# Nanobody mutants against an Erythrobacteraceae DM2 domain-containing protein

Target, a DM2 domain-containing protein from Erythrobacteraceae: MAGKNNALQKPVNVSSELQAVIGVATATRAQVTSKVWEYIKANGLQDSKDKRQINPDAKLGAVVGKDQLSMFKMTAAVSKHLS

Starting nanobody (VHH), numbered sequentially along the chain: QVQLQESGGGLVQPGGSLRLSCAASGRTGSIFESSWFRQAPGKEREFVATAYWLVGITFYADSVQGRFTVSRDNAKNTVYLQMNSLKPEDTAVYYCAIGVINDDGDPYEYWGQGTQVTVSS

Predicted complex (target, then binder):
């Protein structure tokens, strides 16, 4: 597929809300995913009973919404903050 | 479009092993997430395992921890579930799901049709 690895490795602009979470204004999609997961782990945001579910804090909630969500839905919400 | 085909199911004795395969075909993009779920008759579908390939994180349901392993072969666009020390309680239809990032950077989730695993003496 033309461009398959390029989408993950192409630099994208990060919204101001997502910058508050990951600390950078540009990154690749792979880097954004990694940095969001670092934030989740550092802030204890995984659900204690189902570690695939995320319970957002205020900062992450500005990007993905405040309700508990799955890792896929989190990735989809984060993608809306990349351009 | 992406299409997923599970295979490798079958009948196995307790204590046995099976390896399920989930082969992706079509315009697969970049696979960033792979998951396995299962559904026994009369029960709700339950989580089995997931891998986030970009960050090297895997999760397993408590009931399969230490017995099941997720892996992949990127050259074949295939994800695997190695199931060891199988128990009758593992009897179910097993489904794979993958999350892909397409050329436009948008994530999509695709599901297979399932493969039957029966653990019985």
């Amino acid at each position: 597929m033309a461009g398959k690895n390029n989408a993950l490795q192409k630099p994208v602009n990060v919204s101001s809300e997502l910058q508050a979470v990951i600390g950078v204004a540009t990154a690749t999609r792979a880097q954004v995913t990694s940095k969001v997961w670092e934030y989740i782990k550092a802030n204890g945001l995984q659900d204690s009973k189902d570690k695939r579910q995320i319970n957002p804090d205020a900062k992450l909630g500005a990007v993905v919404g405040k309700d508990q969500l799955s890792m896929f839905k989190m990735t989809a919400a984060v993608s809306k903050h990349l351009s | 479009q992406v299409q997923l085909q599970e295979s490798g199911g079958g009948l196995v004795q307790p204590g046995g092993s099976l390896r399920l395969s989930c082969a992706a075909s079509g315009r697969t993009g970049s696979i960033f997430e792979s998951s396995w779920f299962r559904q026994a008759p009369g029960k709700e579908r339950e989580f089995v395992a997931t891998a986030y390939w970009l960050v090297g994180i895997t999760f397993y349901a408590d009931s399969v921890q230490g017995r099941f392993t997720v892996s992949r072969d990127n050259a074949k666009n295939t994800v695997y579930l190695q199931m060891n020390s199988l128990k009758p309680e593992d009897t179910a239809v097993y489904y794979c799901a993958i999350g892909v990032i397409n050329d436009d950077g948008d994530p999509y989730e695709y599901w297979g049709q399932g493969t039957q695993v029966t653990v019985s003496s």

All structures and effects on binding described here were computed, and none has been tested by experiment.

## Y52L + I57T

The first mutant carried two CDR2 replacements, with the starting design as its baseline. Binder Y52 had packed against target M71, and I57 against target W37. Due to Y52L + I57T, the predicted interaction was reinforced, and this mutant became the baseline.

L52 now lay against target W37, while T57 hydrogen-bonded to target K41. Binder E33 and F37 picked up target M71 and R52, respectively, and binder V55 lost target S34. Leucine may have taken over covering the tryptophan while threonine supplied a polar partner for the lysine, but their contributions could not be separated.

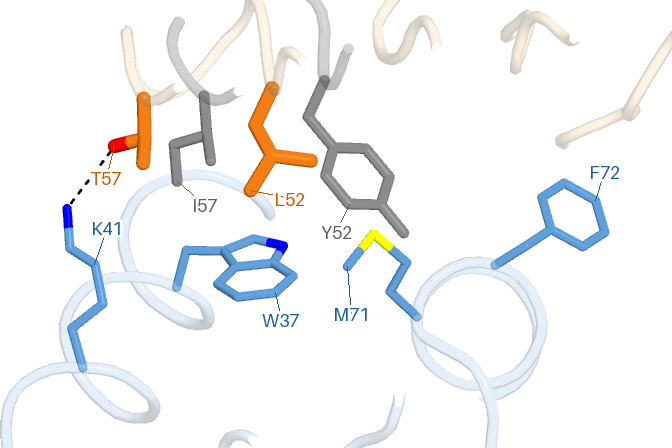
Y52L + I57T beside target W37, K41, M71 and F72, with old side chains in gray, new ones in orange and target residues in blue. Dashes in these pictures mark polar contacts in a single prediction; the discussion ignores those that don't recur across predictions.

## G105R

In CDR3, G105 had made a backbone hydrogen bond to target R29. According to the model, G105R likely diminished binding severely, and the baseline was kept.

The mutant could not be placed reliably on the target. A long, positive side chain beside R29 may have brought both crowding and charge repulsion.

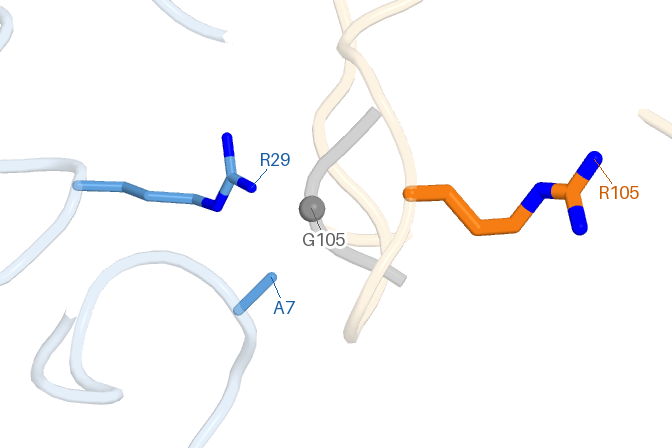
G105R with target A7 and R29.

## T57I + I101L

This mutant restored isoleucine at CDR2 position 57, where threonine had hydrogen-bonded to target K41, and replaced CDR3 I101, which had rested on target L8. In terms of predicted binding, T57I + I101L was a long step backward from the baseline and was dropped.

I57 met K41 without a hydrogen bond, and L101 only grazed target N5, L8 and T75. Binder V55 regained target S34, but binder E33 lost target M71, while G105 and P107 lost their links to target R29 and S79. Either the missing hydroxyl or the altered branching at 101 could have loosened the fit.

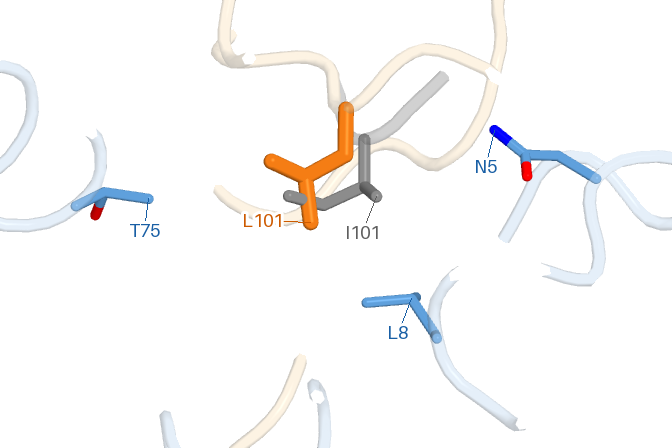
I101L with target N5, L8 and T75.

## N102S + Y108K + E109D

All three replacements fell in CDR3. N102 had brushed target A7, Y108 had brushed target F72, and E109 had packed against F72. The set was predicted to make the nanobody bind much worse and was not retained.

Each new residue kept roughly its predecessor's contact, although binder E33 lost target M71. The contacts did little to explain so large a drop.

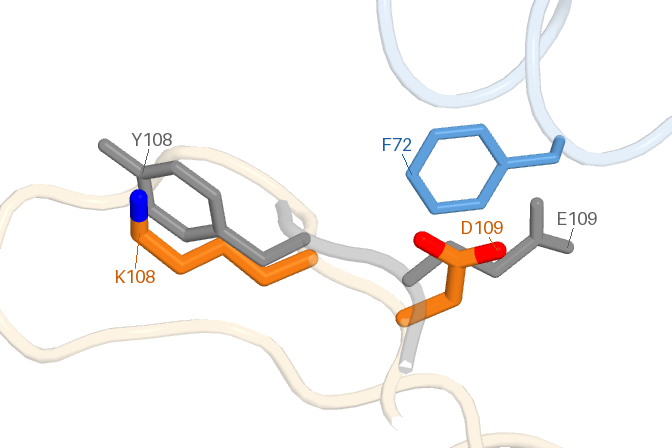
Y108K + E109D with target F72.

## E33L + G105W

E33 in CDR1 had lain against target M71, and G105 in CDR3 had bonded through its backbone to target R29. Placed in the baseline, E33L + G105W seemed highly unfavorable to modeled binding and was set aside.

No dependable binding arrangement emerged. Tryptophan may have been too bulky for position 105, as suspected for arginine, but E33L could also have been responsible.

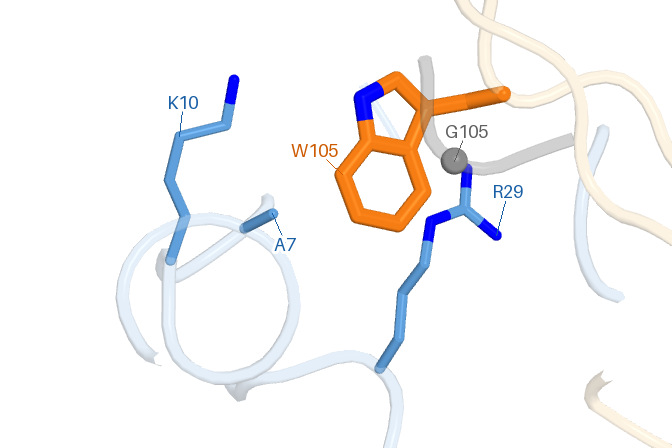
G105W with target A7, K10 and R29.

## E33M + T50Y

Binder E33, the neighbor of target M71, was replaced together with CDR2 T50, which had lightly touched target R52 and M71. The main finding was that E33M + T50Y greatly weakened the predicted interaction, so the baseline stood.

The model again settled on no trustworthy complex. Both positions faced M71, where a tyrosine ring might have lacked room or the glutamate might have been needed.

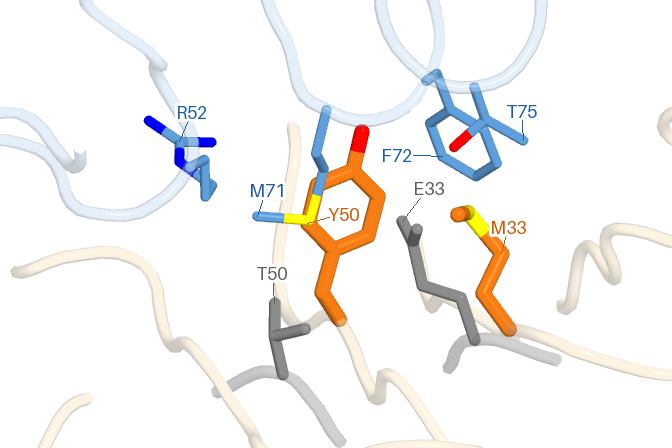
E33M + T50Y with target R52, M71, F72 and T75.

## D104V

CDR3 D104 had made only glancing contact with target A7 and R29. Due to D104V, the modeled interaction was undermined, and aspartate was retained.

V104 just reached R29. Binder F59 gained target W37, while binder P107 lost target F72. Removing a negative charge near the arginine may have cost some attraction, or the branched valine may have shifted the loop.

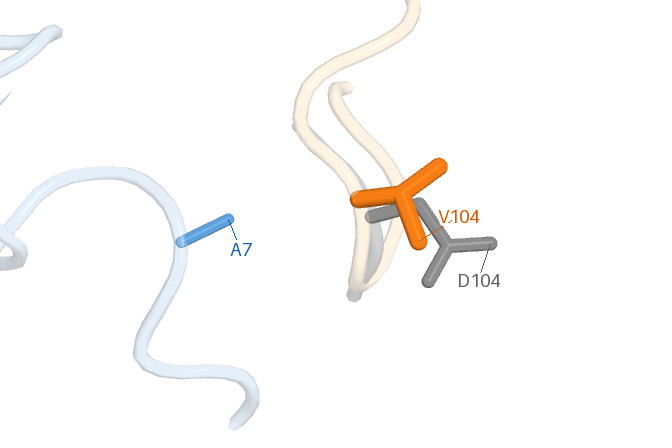
D104V with target A7.

## V55I + I101F + D103Q

CDR2 V55 had packed on target W37. In CDR3, I101 had packed on target L8, and D103 had skimmed target K4, N5 and A7. From what the model indicated, V55I + I101F + D103Q likely enhanced binding, and the mutant became the baseline.

I55 covered target S34 as well as W37, and F101 extended from L8 to target T33 and T75. Q103 stayed peripheral, near K4 and A7. Binder L54 lost L8, and the hydrogen bond from G105 to target R29 disappeared. The larger hydrophobic side chains plausibly filled the interface well enough to outweigh these losses, though this mutant alone could not assign the credit.

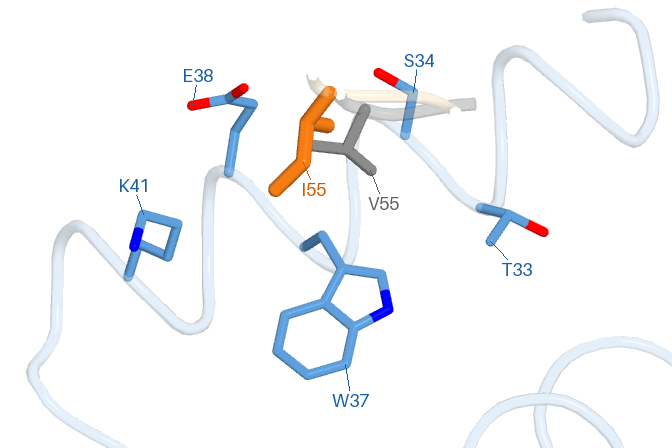
V55I with target T33, S34, W37, E38 and K41.

## L54H

L54 in CDR2 had sat against A30 and T33 on a target helix. For predicted binding, L54H fell far behind the baseline and was discarded.

H54 kept T33 but lost A30, and binder T50 lost target M71. Binder S30 gained target L8 and G105 recovered its bond to target R29, without rescuing the mutant. A flat, polar imidazole probably fitted the methyl groups of alanine and threonine less well than leucine had.

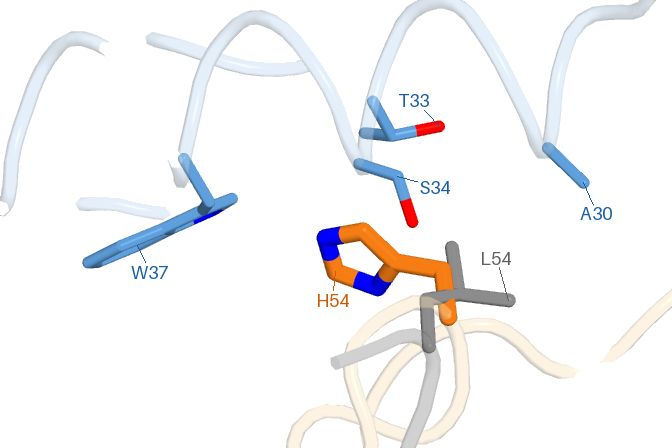
L54H with target A30, T33, S34 and W37.

## G105E

In this baseline, CDR3 G105 lay only loosely against target A7, L8 and R29. G105E was computed to make the nanobody bind worse, so glycine stayed.

E105 packed against A7 and R29 and formed a salt bridge with the arginine, while binder T50 lost target M71. Complementary charge may explain why the loss was milder than with G105R, tested on an earlier baseline. Still, every mutant with a side chain here fared worse, suggesting that the loop needed glycine's small size or backbone freedom.

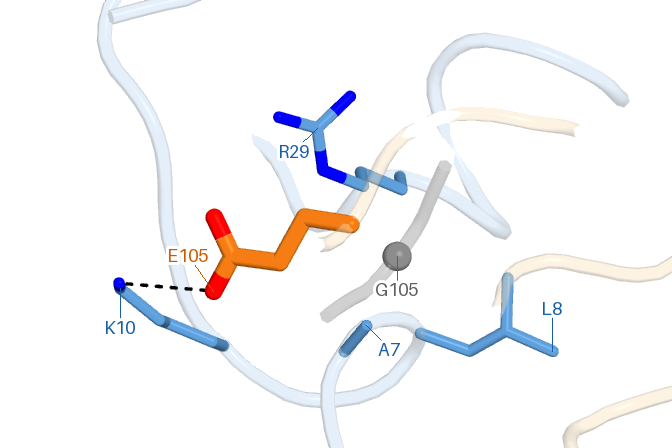
G105E with target A7, L8, K10 and R29.

## S30I

CDR1 S30 had scarcely reached target L8. When placed in the baseline, S30I appeared favorable to predicted binding, and it was carried forward.

I30 packed against L8, and the backbone hydrogen bond from binder G105 to target R29 returned. Isoleucine probably gave the leucine a nonpolar partner that the short, polar serine could not provide.

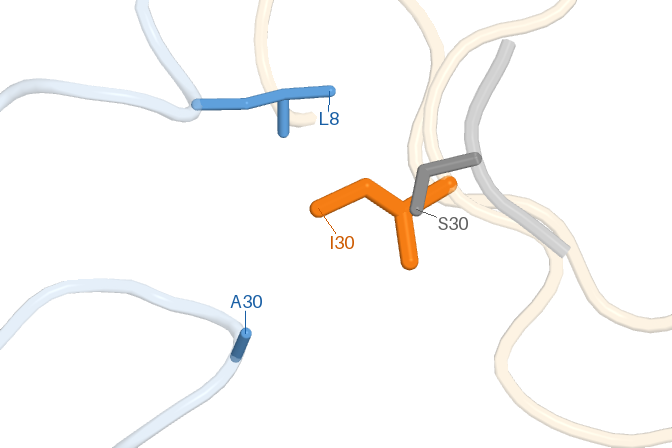
S30I with target L8 and A30.

## F101I

This replacement reversed an earlier one in CDR3, where F101 now spanned target L8, R29, T33 and T75. The point to note was that F101I sharply weakened the computed interaction, and phenylalanine was kept.

I101 held L8 and R29 but reached neither threonine, and binder F32 lost target F72. The ring apparently bridged a space too wide for isoleucine. This single reversion supported a real contribution from I101F to the earlier triple mutant.

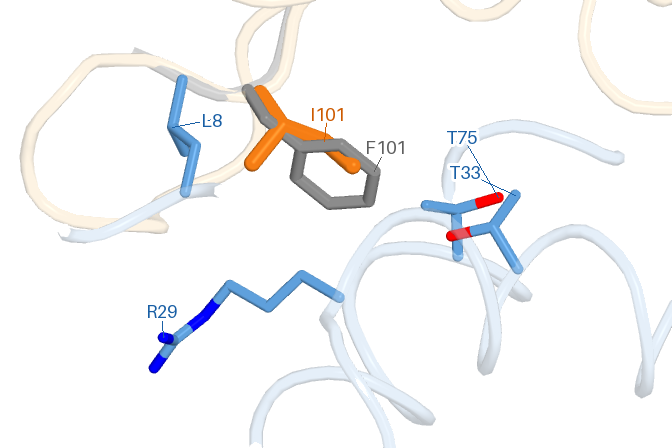
F101I with target L8, R29, T33 and T75.

## F32Q

F32 in CDR1 had packed against target F72 and T75. Due to F32Q, the predicted interaction was badly undermined, and the baseline was unchanged.

Q32 retained only a faint contact with T75, and binder F101 lost target T33. A polar amide was probably a poor substitute for ring-to-ring packing with F72. Since each replacement disturbed the other position's contacts, binder F32 and F101 seemed to support one another.

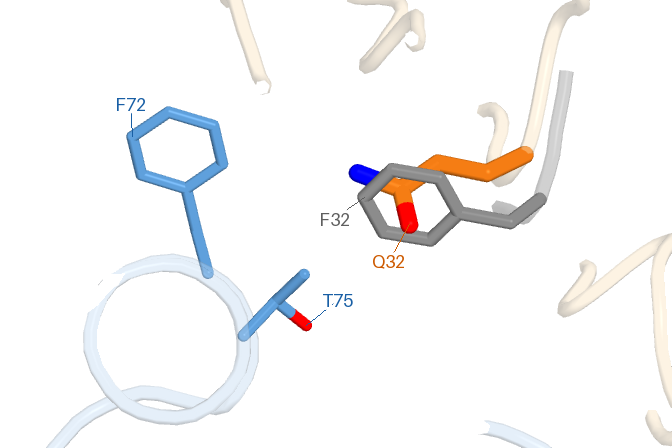
F32Q with target F72 and T75.

## E33Y

At this stage, CDR1 E33 only brushed target M71 and F72. By the model's estimate, E33Y likely reduced binding a great deal, and it was not adopted.

Y33 packed on M71, but binder F32 lost target F72, binder F59 lost M71, and binder T57 lost its hydrogen bond to target K41. The ring may have gained its contact by displacing its neighbors. Together with the leucine and methionine mutants, this suggested that extra hydrophobicity at 33 was unhelpful, although only tyrosine was tested alone.

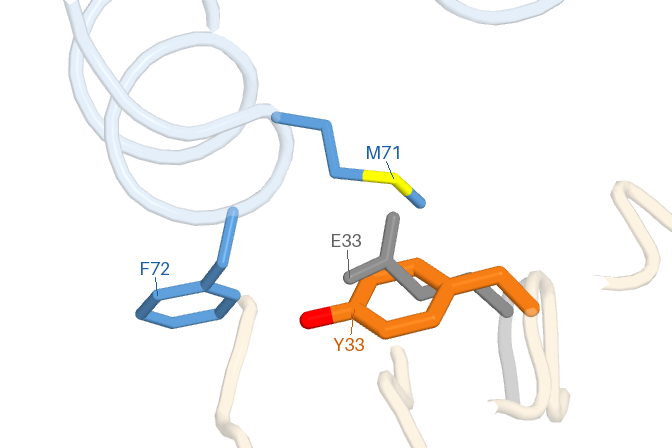
E33Y with target M71 and F72.

## E33Y + F59V + Y108E

Here E33Y was combined with replacements in CDR2 and CDR3. E33 had been in light contact with target M71 and F72, F59 had packed on target K51, R52 and M71, and Y108 had grazed F72. In predicted binding, the combination was a major step back from the baseline and was abandoned.

The position of the nanobody on the target became uncertain. Valine may have offered too little surface for the long lysine and arginine side chains, but E33Y had already been damaging alone, so the effects of the other two remained unresolved.

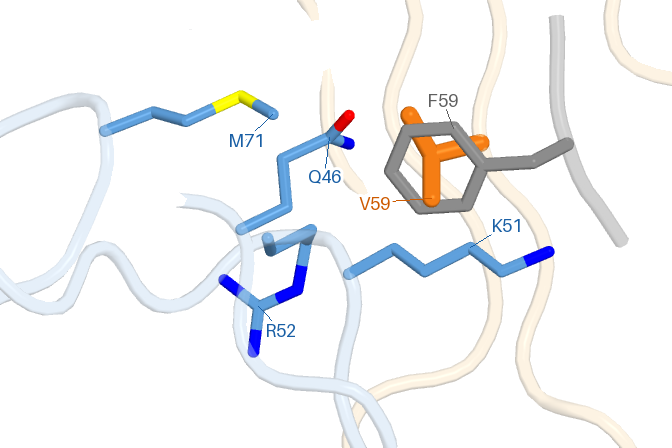
F59V with target Q46, K51, R52 and M71.

## T28I

CDR1 T28 had no consistent contact with the target. T28I was predicted to make the nanobody bind better, and the mutant became the baseline.

I28 had no consistent contact either, leaving the gain unexplained by the interface. An indirect effect on the shape of CDR1 was one possibility.

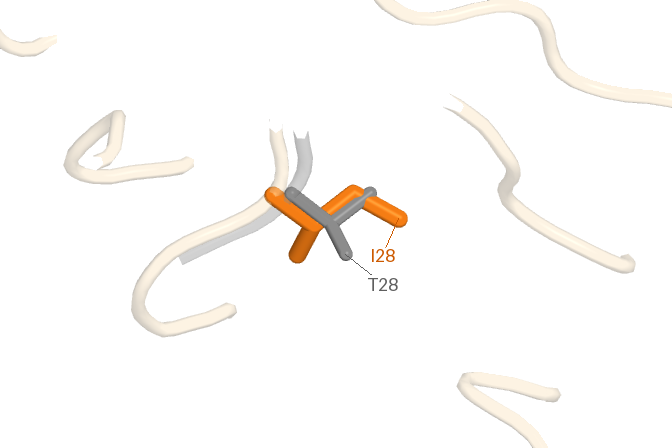
T28I, with no target residue near enough to be drawn.

## F32L + Y108N + E109G

CDR1 F32 had rested on target F72 and T75. In CDR3, Y108 had skimmed F72 and E109 had packed against it. Introduced into the baseline, F32L + Y108N + E109G looked strongly unfavorable to predicted binding and was not kept.

L32 only grazed T75, and N108 and G109 only grazed F72. Binder P107 also lost F72, and binder F101 lost target T33. Shrinking these side chains together probably left F72 poorly covered. The losses around position 32 resembled those of F32Q, consistent with a need for the ring, though leucine was not tested alone.

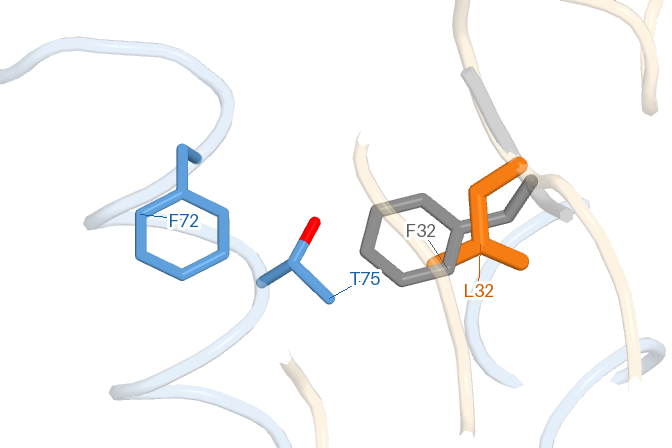
F32L with target F72 and T75.

## The resulting design

The best design was the baseline established by T28I, carrying T28I + S30I + Y52L + V55I + I57T + I101F + D103Q. It was predicted to bind far better than the starting nanobody, with a confidently modeled interface.

Final sequence: QVQLQESGGGLVQPGGSLRLSCAASGRIGIIFESSWFRQAPGKEREFVATALWLIGTTFYADSVQGRFTVSRDNAKNTVYLQMNSLKPEDTAVYYCAIGVFNQDGDPYEYWGQGTQVTVSS

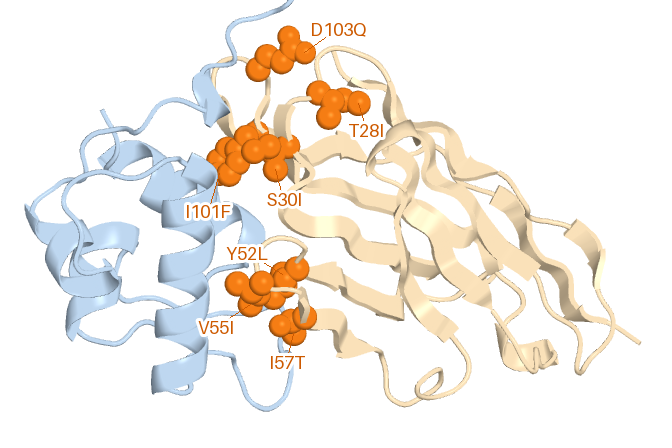
The whole final complex, with the target in pale blue, the binder in pale orange and side chains that differ from the start as orange spheres.

## What the predictions favored for this target

The predictions favored close, mostly nonpolar packing against the target's helices. Single replacements gave the clearest support for phenylalanine at binder 101, spanning target L8, R29, T33 and T75, and at binder 32, against target F72 and T75. They also favored aliphatic side chains at 30, where isoleucine met target L8, and at 54, where leucine met target A30 and T33. Isoleucine at 28 helped without an evident contact.

Binder L52 and I55 covered target W37, but they, T57 and Q103 were supported only in combinations, and the T57 hydrogen bond was not a firm feature of the final model. Binder F37, F47 and F59 lay against target R52, E33 and T50 against target M71, and P107 and E109 against target F72. Of these, only E33 was replaced alone.

The predictions favored keeping glycine at binder 105, with its backbone bond to target R29, and the acidic residues at 33 and 104. They argued against removing the rings at 32 and 101, placing histidine at 54, adding bulk near target M71 and stripping side chains from around target F72. A new contact, even a salt bridge, did not by itself mean better predicted binding, particularly when existing packing was lost.